Scientist: What is the target?

Colleague: A 2Fe-2S ferredoxin from Granulibacter bethesdensis, a member of a family of small electron carriers.

Scientist: Here is its sequence: MFPRSSRNKKGRTLRIRERERMPVAIFVNAAGARQEVDVPNGVNLVEAAIDKGVQELAAICGGYLQCATCHVFVEEDFLNRLPPRSVDEDSMLDSTAEPRRENSRLACQIVMNDTLTGIVVHMPDRQM

And here is the starting 66-residue minibinder: DVEEILRLARRHPRFFEEDPIGRSKLFMAEQAAREPDPELRRQMEEHIRRNMAKVRRLLREWLRRN

Structure prediction before any mutation:
């Protein structure tokens, strides 16, 4: 029964998109364990992380820039590809549980695009 | 400290709407008040406690301007 439902309107398109064009983000926890998460273009890293159960990324506000619990450290290769921090993001980074660093961002402000696939973000020990 | 944030927000609603830290810590206090998981609630409360001095300082500065 699955082949018939897959074959209708999605089969050919989904197979190509999911395999060749799904961007990924790599979340590294404080112990060094890596988790690859599929992140479609236009989706921020918090939305994808919640969907895939990355629990180290608390994200209490669900990605609406209303909390400081999605703090990550962005690996240098991708740091220059991100838009500048907004004033609000910059302020909130001063209230994170782990002190901010030069490469700190809030994951909800990292929106996937073609230049960011393979982005590696390190999660701090604590979000709260 | 959750109670302090809620009390301050009732007295100074515009600060807690306009200031990013004020907005953020009010949001966390409201989430903590309705969080059923006691461990997660405790963590939210600790987050607020750690930031109370900053909230009070920013509110004081905001009040001087307004």
């Amino acid at each position: 029964m699955f082949p018939r439902s897959s074959r209708n309107k999605k089969g050919r398109t989904l197979r190509i998109r999911e395999r060749e064009r799904m961007p990924v983000a790599i979340f590294v926890n404080a112990a060094g364990a890596r988790q690859e998460v599929d992140v479609p273009n236009g989706v921020n890293l918090v939305e994808a992380a919640i969907d895939k159960g990355v629990q180290e990324l608390a994200a209490i506000c669900g990605g609406y820039l209303q909390c400081a619990t999605c703090h990550v450290f962005v690996e240098e290769d991708f740091l220059n590809r991100l838009p500048p921090r907004s004033v609000d993001e910059d302020s909130m980074l001063d209230s994170t549980a782990e002190p901010r660093r030069e490469n700190s961002r809030l994951a909800c402000q990292i929106v996937m695009n073609d230049t960011l696939t393979g982005i590696v973000v390190h999660m701090p020990d604590r979000q709260m | 400290d959750v109670e302090e944030i809620l009390r301050l927000a009732r007295r100074h609603p515009r600060f807690f709407e306009e200031d990013p830290i004020g907005r953020s810590k009010l949001f966390m206090a409201e989430q903590a008040a309705r969080e059923p998981d006691p461990e997660l609630r405790r963590q939210m409360e600790e987050h607020i406690r750690r930031n109370m001095a900053k909230v009070r300082r920013l509110l004081r500065e905001w009040l001087r301007r307004n």

Where do they meet?

Colleague: The binder's helices 3 and 4 lie against a helical stretch of the target carrying Asp88, Ser91 and Ser95, and loops carrying Ile60, Cys61, Gln66, Ala97 and Met128. Every structure and every effect on binding here is a computational prediction, not a measurement.

Scientist: What happens to binding if we go with Met28Phe and Met44Leu in the binder?

Colleague: It is predicted to weaken. Both methionines, one on each helix, rest against the target's Ile60, and the variant has no reliable bound pose. Their flexible chains may fit there better than a ring or a branch, but the two mutations can't be judged separately.

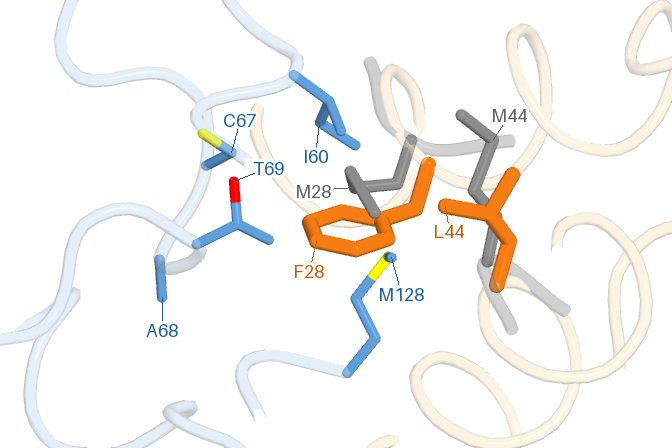
Met28Phe and Met44Leu near the target's Ile60 and Met128, with old side chains gray, new ones orange and target residues blue. Throughout, dashed lines are the polar contacts of just the one model drawn; the text follows the consensus of the predictions, so the two can differ.

Scientist: Say whether Glu30Gln with His47Lys hurts or helps.

Colleague: It hurts, by prediction. Glu30, on helix 3, has no consistent target contact, while His47, on helix 4, grazes the target's Ser95, Gln127 and Met128. The variant can't be placed with confidence. Lysine may suit that spot poorly, though Glu30Gln could also matter.

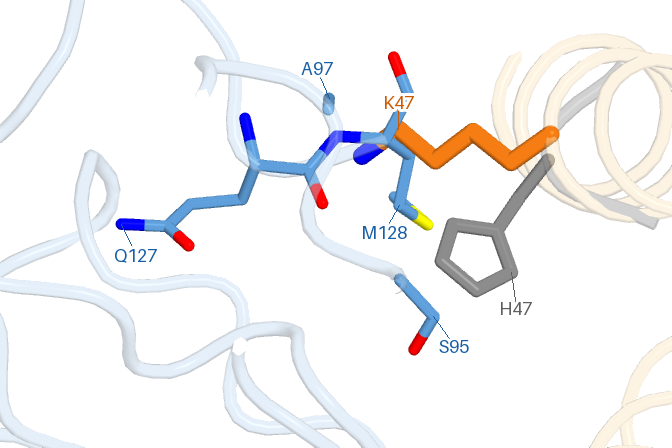
His47Lys, overlaid on the earlier pose, near the target's Ser95, Gln127 and Met128.

Scientist: Is binding impaired by Gln31Leu and Arg50Gln?

Colleague: Yes, it is expected to be. Gln31 on helix 3 leans on the target's Ile60, and Arg50 on helix 4 on its Ala97. Leucine seems a natural partner for isoleucine, but no convincing pose emerges, so the cause stays open.

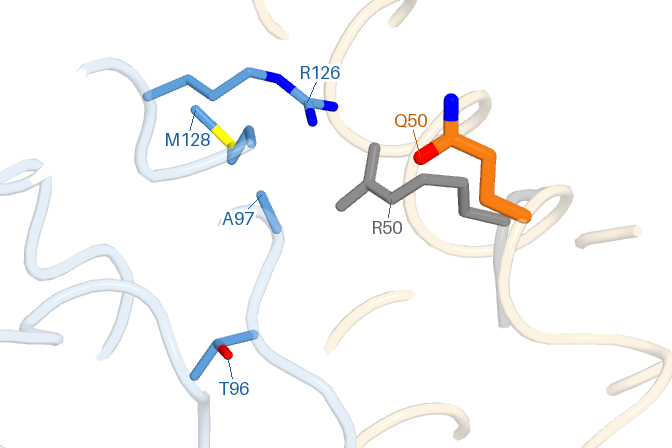
Arg50Gln near the target's Thr96, Ala97 and Arg126.

Scientist: Would a design with Ile21Leu, Ser24Gly and Leu40Phe bind more weakly than the best design so far, or more strongly?

Colleague: More weakly, the prediction says. Ile21 touches the target's Ser91, Ser24 hydrogen-bonds to the backbone of its Gln66, and Leu40 meets its Met128. The variant's placement is uncertain. Glycine removes a hydroxyl and loosens helices, which is one possible cause. We keep the starting design.

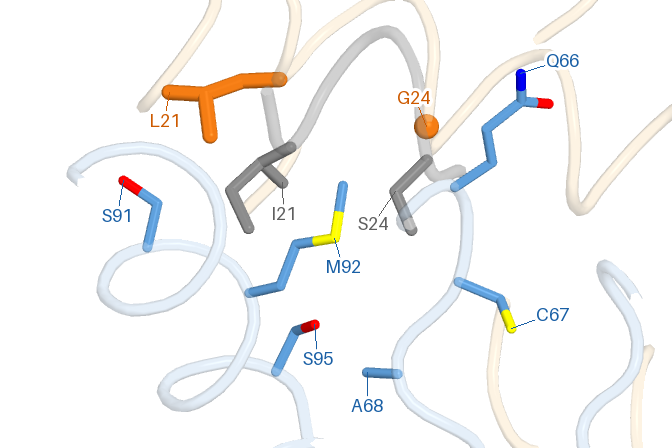
Ser24Gly and Ile21Leu, overlaid on the earlier pose, near the target's Gln66 and Ser91.

Scientist: What happens with Lys54Leu?

Colleague: Predicted binding improves greatly. Lys54, on helix 4, only brushes the target's Asp94, whereas leucine settles against it, and the binder's Ile21 gains contact with the target's Met92. Even beside an acid, a compact nonpolar side chain apparently offers more than a mobile positive charge. This becomes the best design so far.

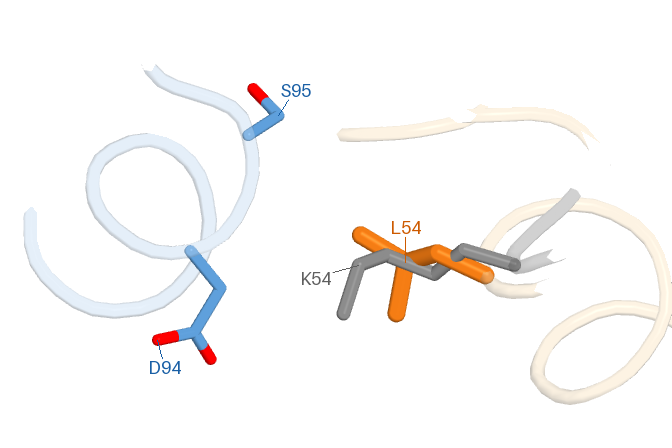
Lys54Leu beside the target's Asp94 and Ser95.

Scientist: Does Leu40Tyr hurt or help?

Colleague: It hurts badly in the prediction. Leu40, on helix 4, sits against the target's Met128, and tyrosine leaves no dependable pose. The earlier design containing Leu40Phe also lost ground, so an aromatic ring may be too bulky here.

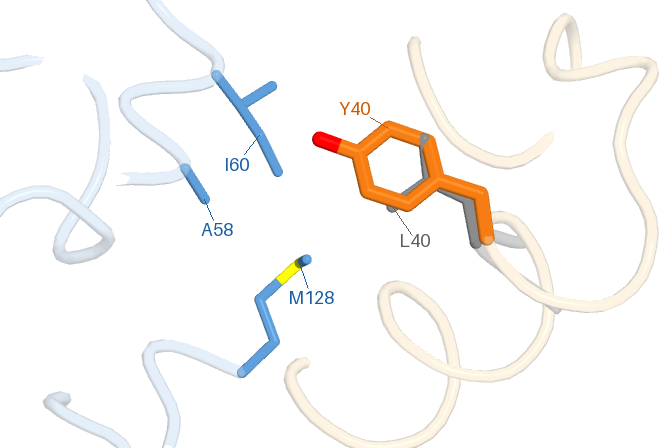
Leu40Tyr near the target's Ala58, Ile60 and Met128.

Scientist: Is binding impaired by Leu6Arg and Phe27Tyr?

Colleague: No, it is predicted to be enhanced. Position 6, on helix 1, stays off the interface. On helix 3, Phe27 touches the target's Ile60, Cys61 and Gln66; tyrosine keeps the last two, and the binder's Met28 picks up the target's Cys67. A hydroxyl-bearing ring may suit this partly polar loop, but neither mutation is isolated. Both carry forward.

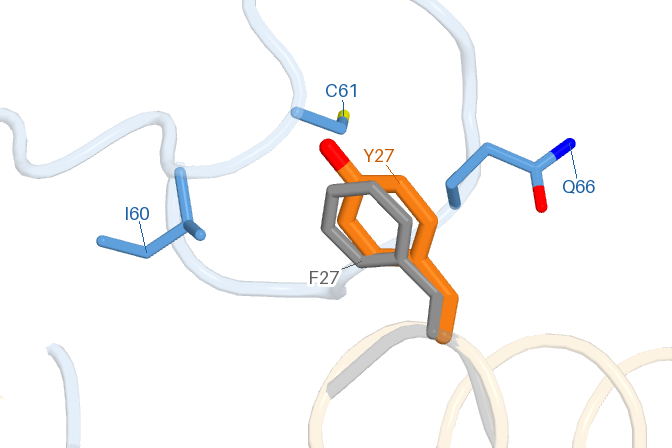
Phe27Tyr beside the target's Ile60, Cys61 and Gln66.

Scientist: Would the Pro20Phe and Arg23Tyr variant bind more weakly or more strongly?

Colleague: Far more weakly, by prediction. On helix 3, Pro20 nestles against the target's Asp88 and Ser91, and Arg23 forms a salt bridge with Asp88. The variant finds no trustworthy pose. Tyrosine cannot supply that charge, and phenylalanine may crowd the target's helix.

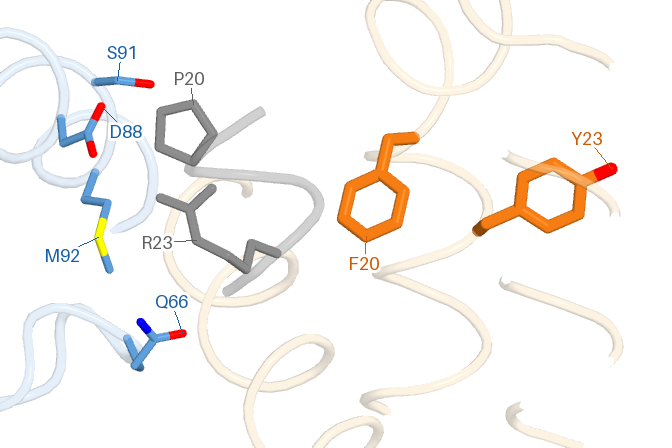
Pro20Phe and Arg23Tyr, overlaid on the earlier pose, near the target's Asp88, Ser91 and Met92.

Scientist: What happens if we go with Ile21Leu and Ser24Tyr?

Colleague: Modelled binding gets much weaker. Ile21's contact with the target's Ser91 and Ser24's bond to its Gln66 backbone give way to an uncertain pose. Tyrosine may not fit where serine approaches so closely, but both designs changing Ser24 so far also contain Ile21Leu.

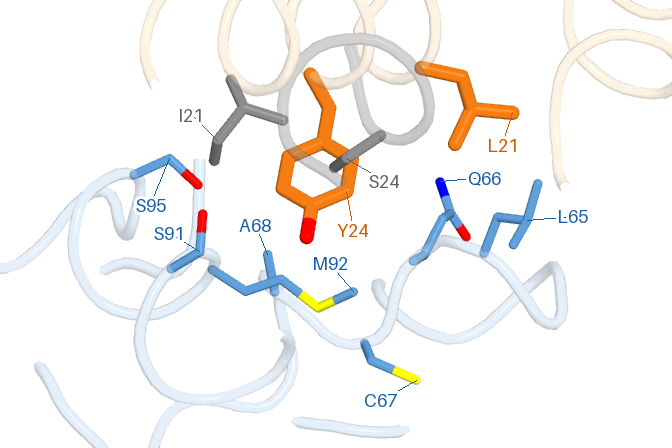
Ser24Tyr and Ile21Leu near the target's Gln66, Ser91 and Met92.

Scientist: Say whether Ile5Met hurts or helps.

Colleague: It is predicted to hurt. Neither side chain at this helix 1 position holds a target contact, so the contacts don't explain it.

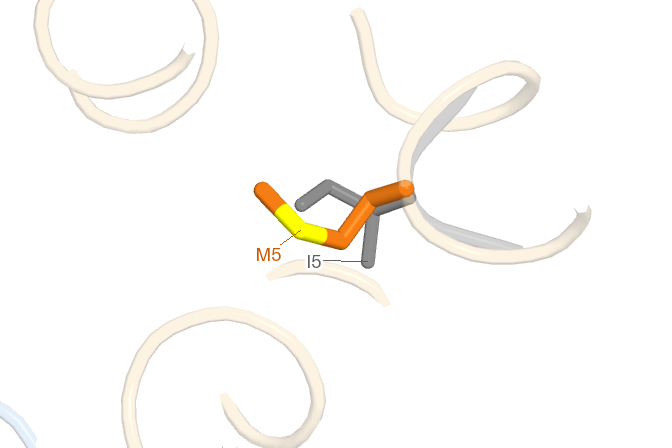
Ile5Met, with no target residue close enough to draw.

Scientist: Is binding impaired by Lys25Met and His47Tyr?

Colleague: Not at all; the prediction is stronger binding. Lys25, on helix 3, hydrogen-bonds to the target's Ser95, which methionine merely skims. His47 now lies against the target's Met128, while tyrosine hydrogen-bonds to its Ala68 backbone and touches Thr69. The binder's Arg50 gains bonds to the target's Ser95 and Thr96 backbone, and Met28 loses Cys67. Tyrosine's longer reach plausibly helps, though the credit belongs to the pair, and both stay.

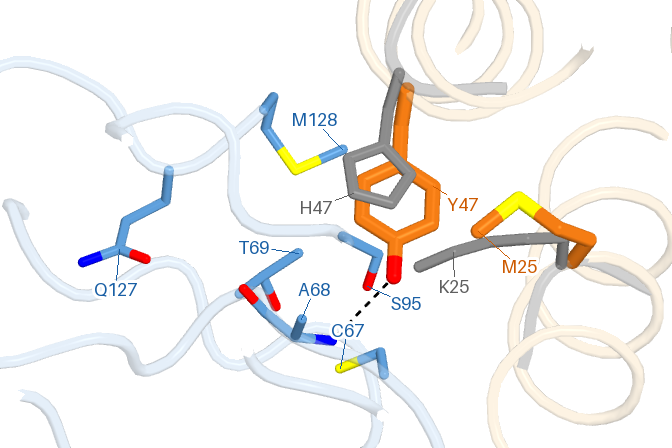
His47Tyr and Lys25Met near the target's Ala68, Thr69 and Ser95.

Scientist: Would adding Ile48Val, Arg56Glu and Leu58Lys make binding weaker or stronger?

Colleague: Stronger, as modelled. None of these helix 4 positions holds a steady target contact beforehand, and afterward only Lys58 grazes the target's Ser91. The binder's Tyr47 gains the target's Met128, while Ile21 eases away from Ser91 and Met92. Those shifts don't clearly explain the gain. All three mutations join the best design so far.

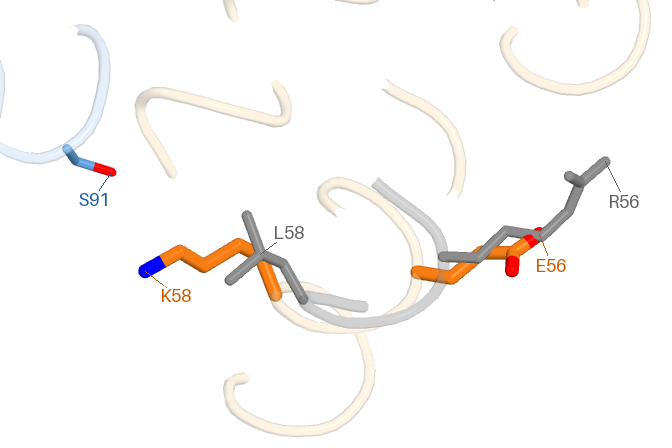
Leu58Lys and Arg56Glu, with the target's Ser91.

Scientist: What happens with Leu54His?

Colleague: Predicted binding drops sharply. Leu54 now covers the target's Asp94 and Ser95, but histidine keeps only Asp94. The binder's Ile21 and Ser24 gain contacts, yet Pro20 loses the target's Met92, Tyr47 loses Met128, and Asn51 loses its bond to the Ser95 backbone. A flat, polar ring probably seats helix 4 less well.

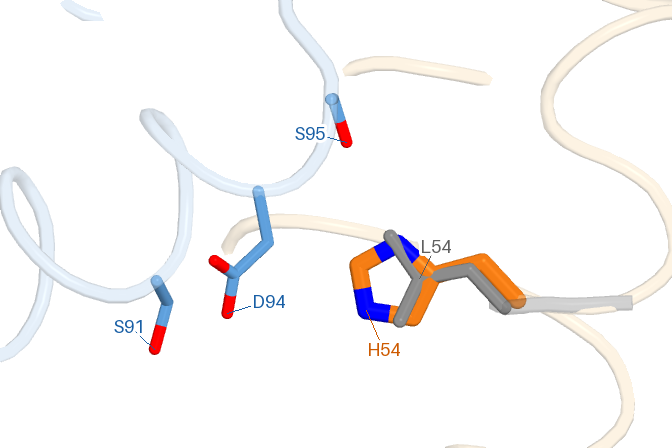
Leu54His beside the target's Ser91, Asp94 and Ser95.

Scientist: Do Ile21Gln and Ser24Pro hurt or help?

Colleague: They are expected to hurt a lot. Ile21 only skims the target, whereas glutamine hydrogen-bonds to its Ser91 and Ser95, and the binder's Arg23 gains a bond to the target's Leu65 backbone. But proline trades Ser24's bond to the Gln66 backbone for packing against Gln66 and Met92, while Tyr47 loses Met128 and Leu54 loses Ser95. Proline may strain helix 3; extra hydrogen bonds alone guarantee nothing.

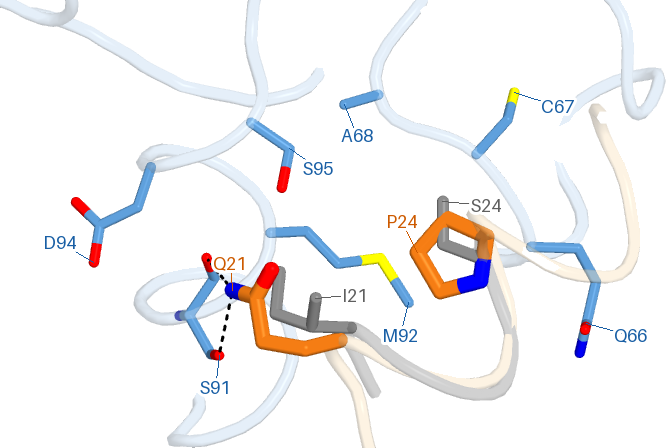
Ile21Gln and Ser24Pro near the target's Gln66, Ser91, Met92 and Ser95.

Scientist: Is binding impaired by His12Tyr?

Colleague: No, it is predicted to stay about the same. This loop position has no lasting target contact either way, although the binder's Met28 loses touch with the target's Met128. We keep histidine.

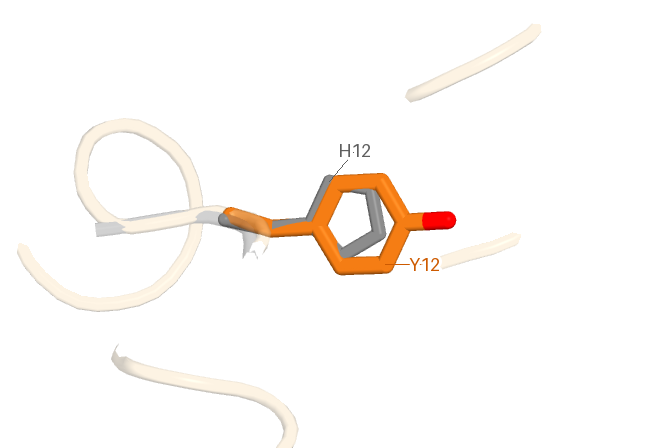
His12Tyr, with no target residue within drawing range.

Scientist: Would the Arg23Gly and Tyr47Asn variant bind more weakly or more strongly?

Colleague: Much more weakly, by prediction, with no reliable pose. Glycine cannot make Arg23's salt bridge to the target's Asp88, and asparagine is probably too short to replace Tyr47 against its Ala68, Thr69 and Met128. Either loss could be responsible.

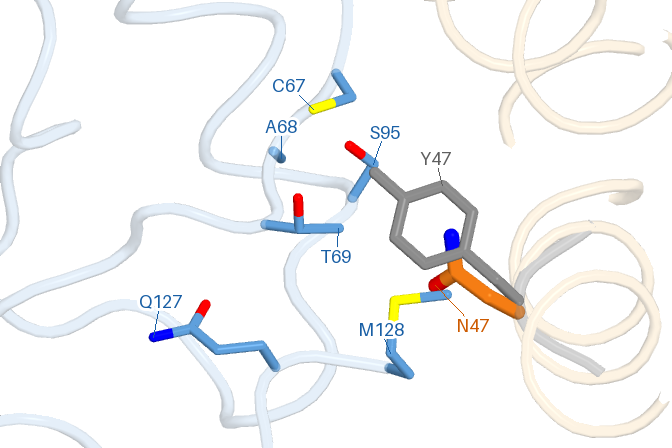
Tyr47Asn, overlaid on the earlier pose, near the target's Ala68, Thr69 and Met128.

Scientist: What happens if we go with Leu54Ala?

Colleague: Computed binding falls steeply. Alanine gives up leucine's contacts with the target's Asp94 and Ser95; the binder's Tyr47 also loses Met128, and Asn51 its bond to the Ser95 backbone. Given lysine and histidine too, this position seems to need both nonpolar character and sufficient size.

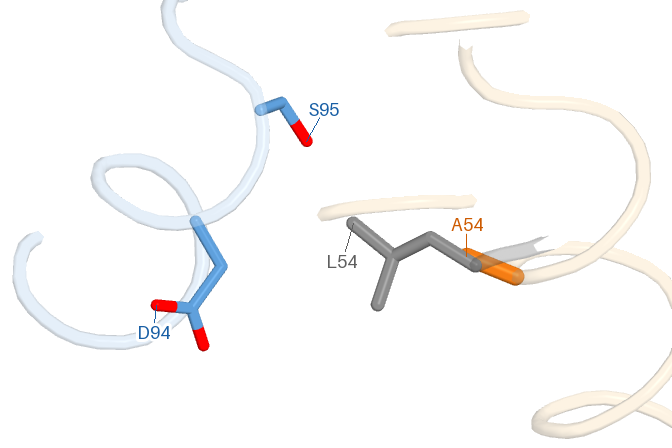
Leu54Ala near the target's Asp94 and Ser95.

Scientist: Which design is best overall?

Colleague: The one carrying Leu6Arg, Lys25Met, Phe27Tyr, His47Tyr, Ile48Val, Lys54Leu, Arg56Glu and Leu58Lys. It has a confidently modelled interface and is predicted to bind far better than the starting design.

Its sequence is: DVEEIRRLARRHPRFFEEDPIGRSMLYMAEQAAREPDPELRRQMEEYVRRNMALVERKLREWLRRN

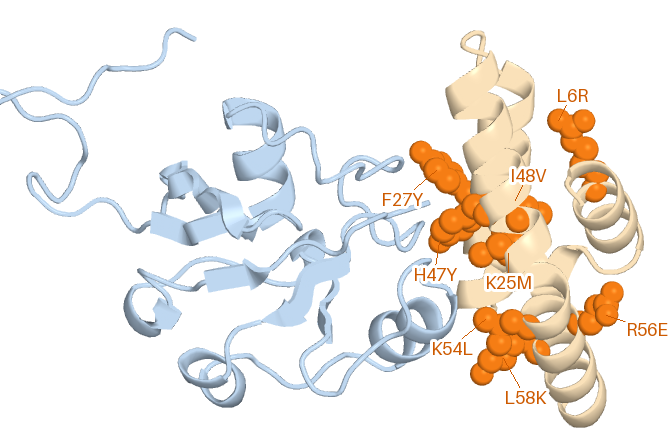
The final complex, with the target pale blue, the binder pale orange and side chains that differ from the start as orange spheres.

Scientist: So what does this target want from a binder?

Colleague: The predictions most clearly favor leucine at binder position 54, against the target's Asp94 and Ser95, beside Asn51's bond to the Ser95 backbone. They also favor designs with tyrosines at 27 and 47, which in the final model pack against the target's loops and hydrogen-bond to its Ile60 and Ala68 backbone, respectively.

They support keeping flexible Met28 and Met44 against the target's Ile60 and Met128, compact Pro20 against its helix, positive Arg23 opposite Asp88, and small, polar Ser24 at the Gln66 backbone, though that evidence comes from combined mutations. The binder's Gln43 and Arg50 add packing on Met128 and Ala97, with Arg50 near the like charge of the target's Arg126.

The predictions disfavor lysine, histidine or alanine at 54, an aromatic ring at 40, and combinations that remove Arg23, replace Ser24, or put lysine or asparagine at 47.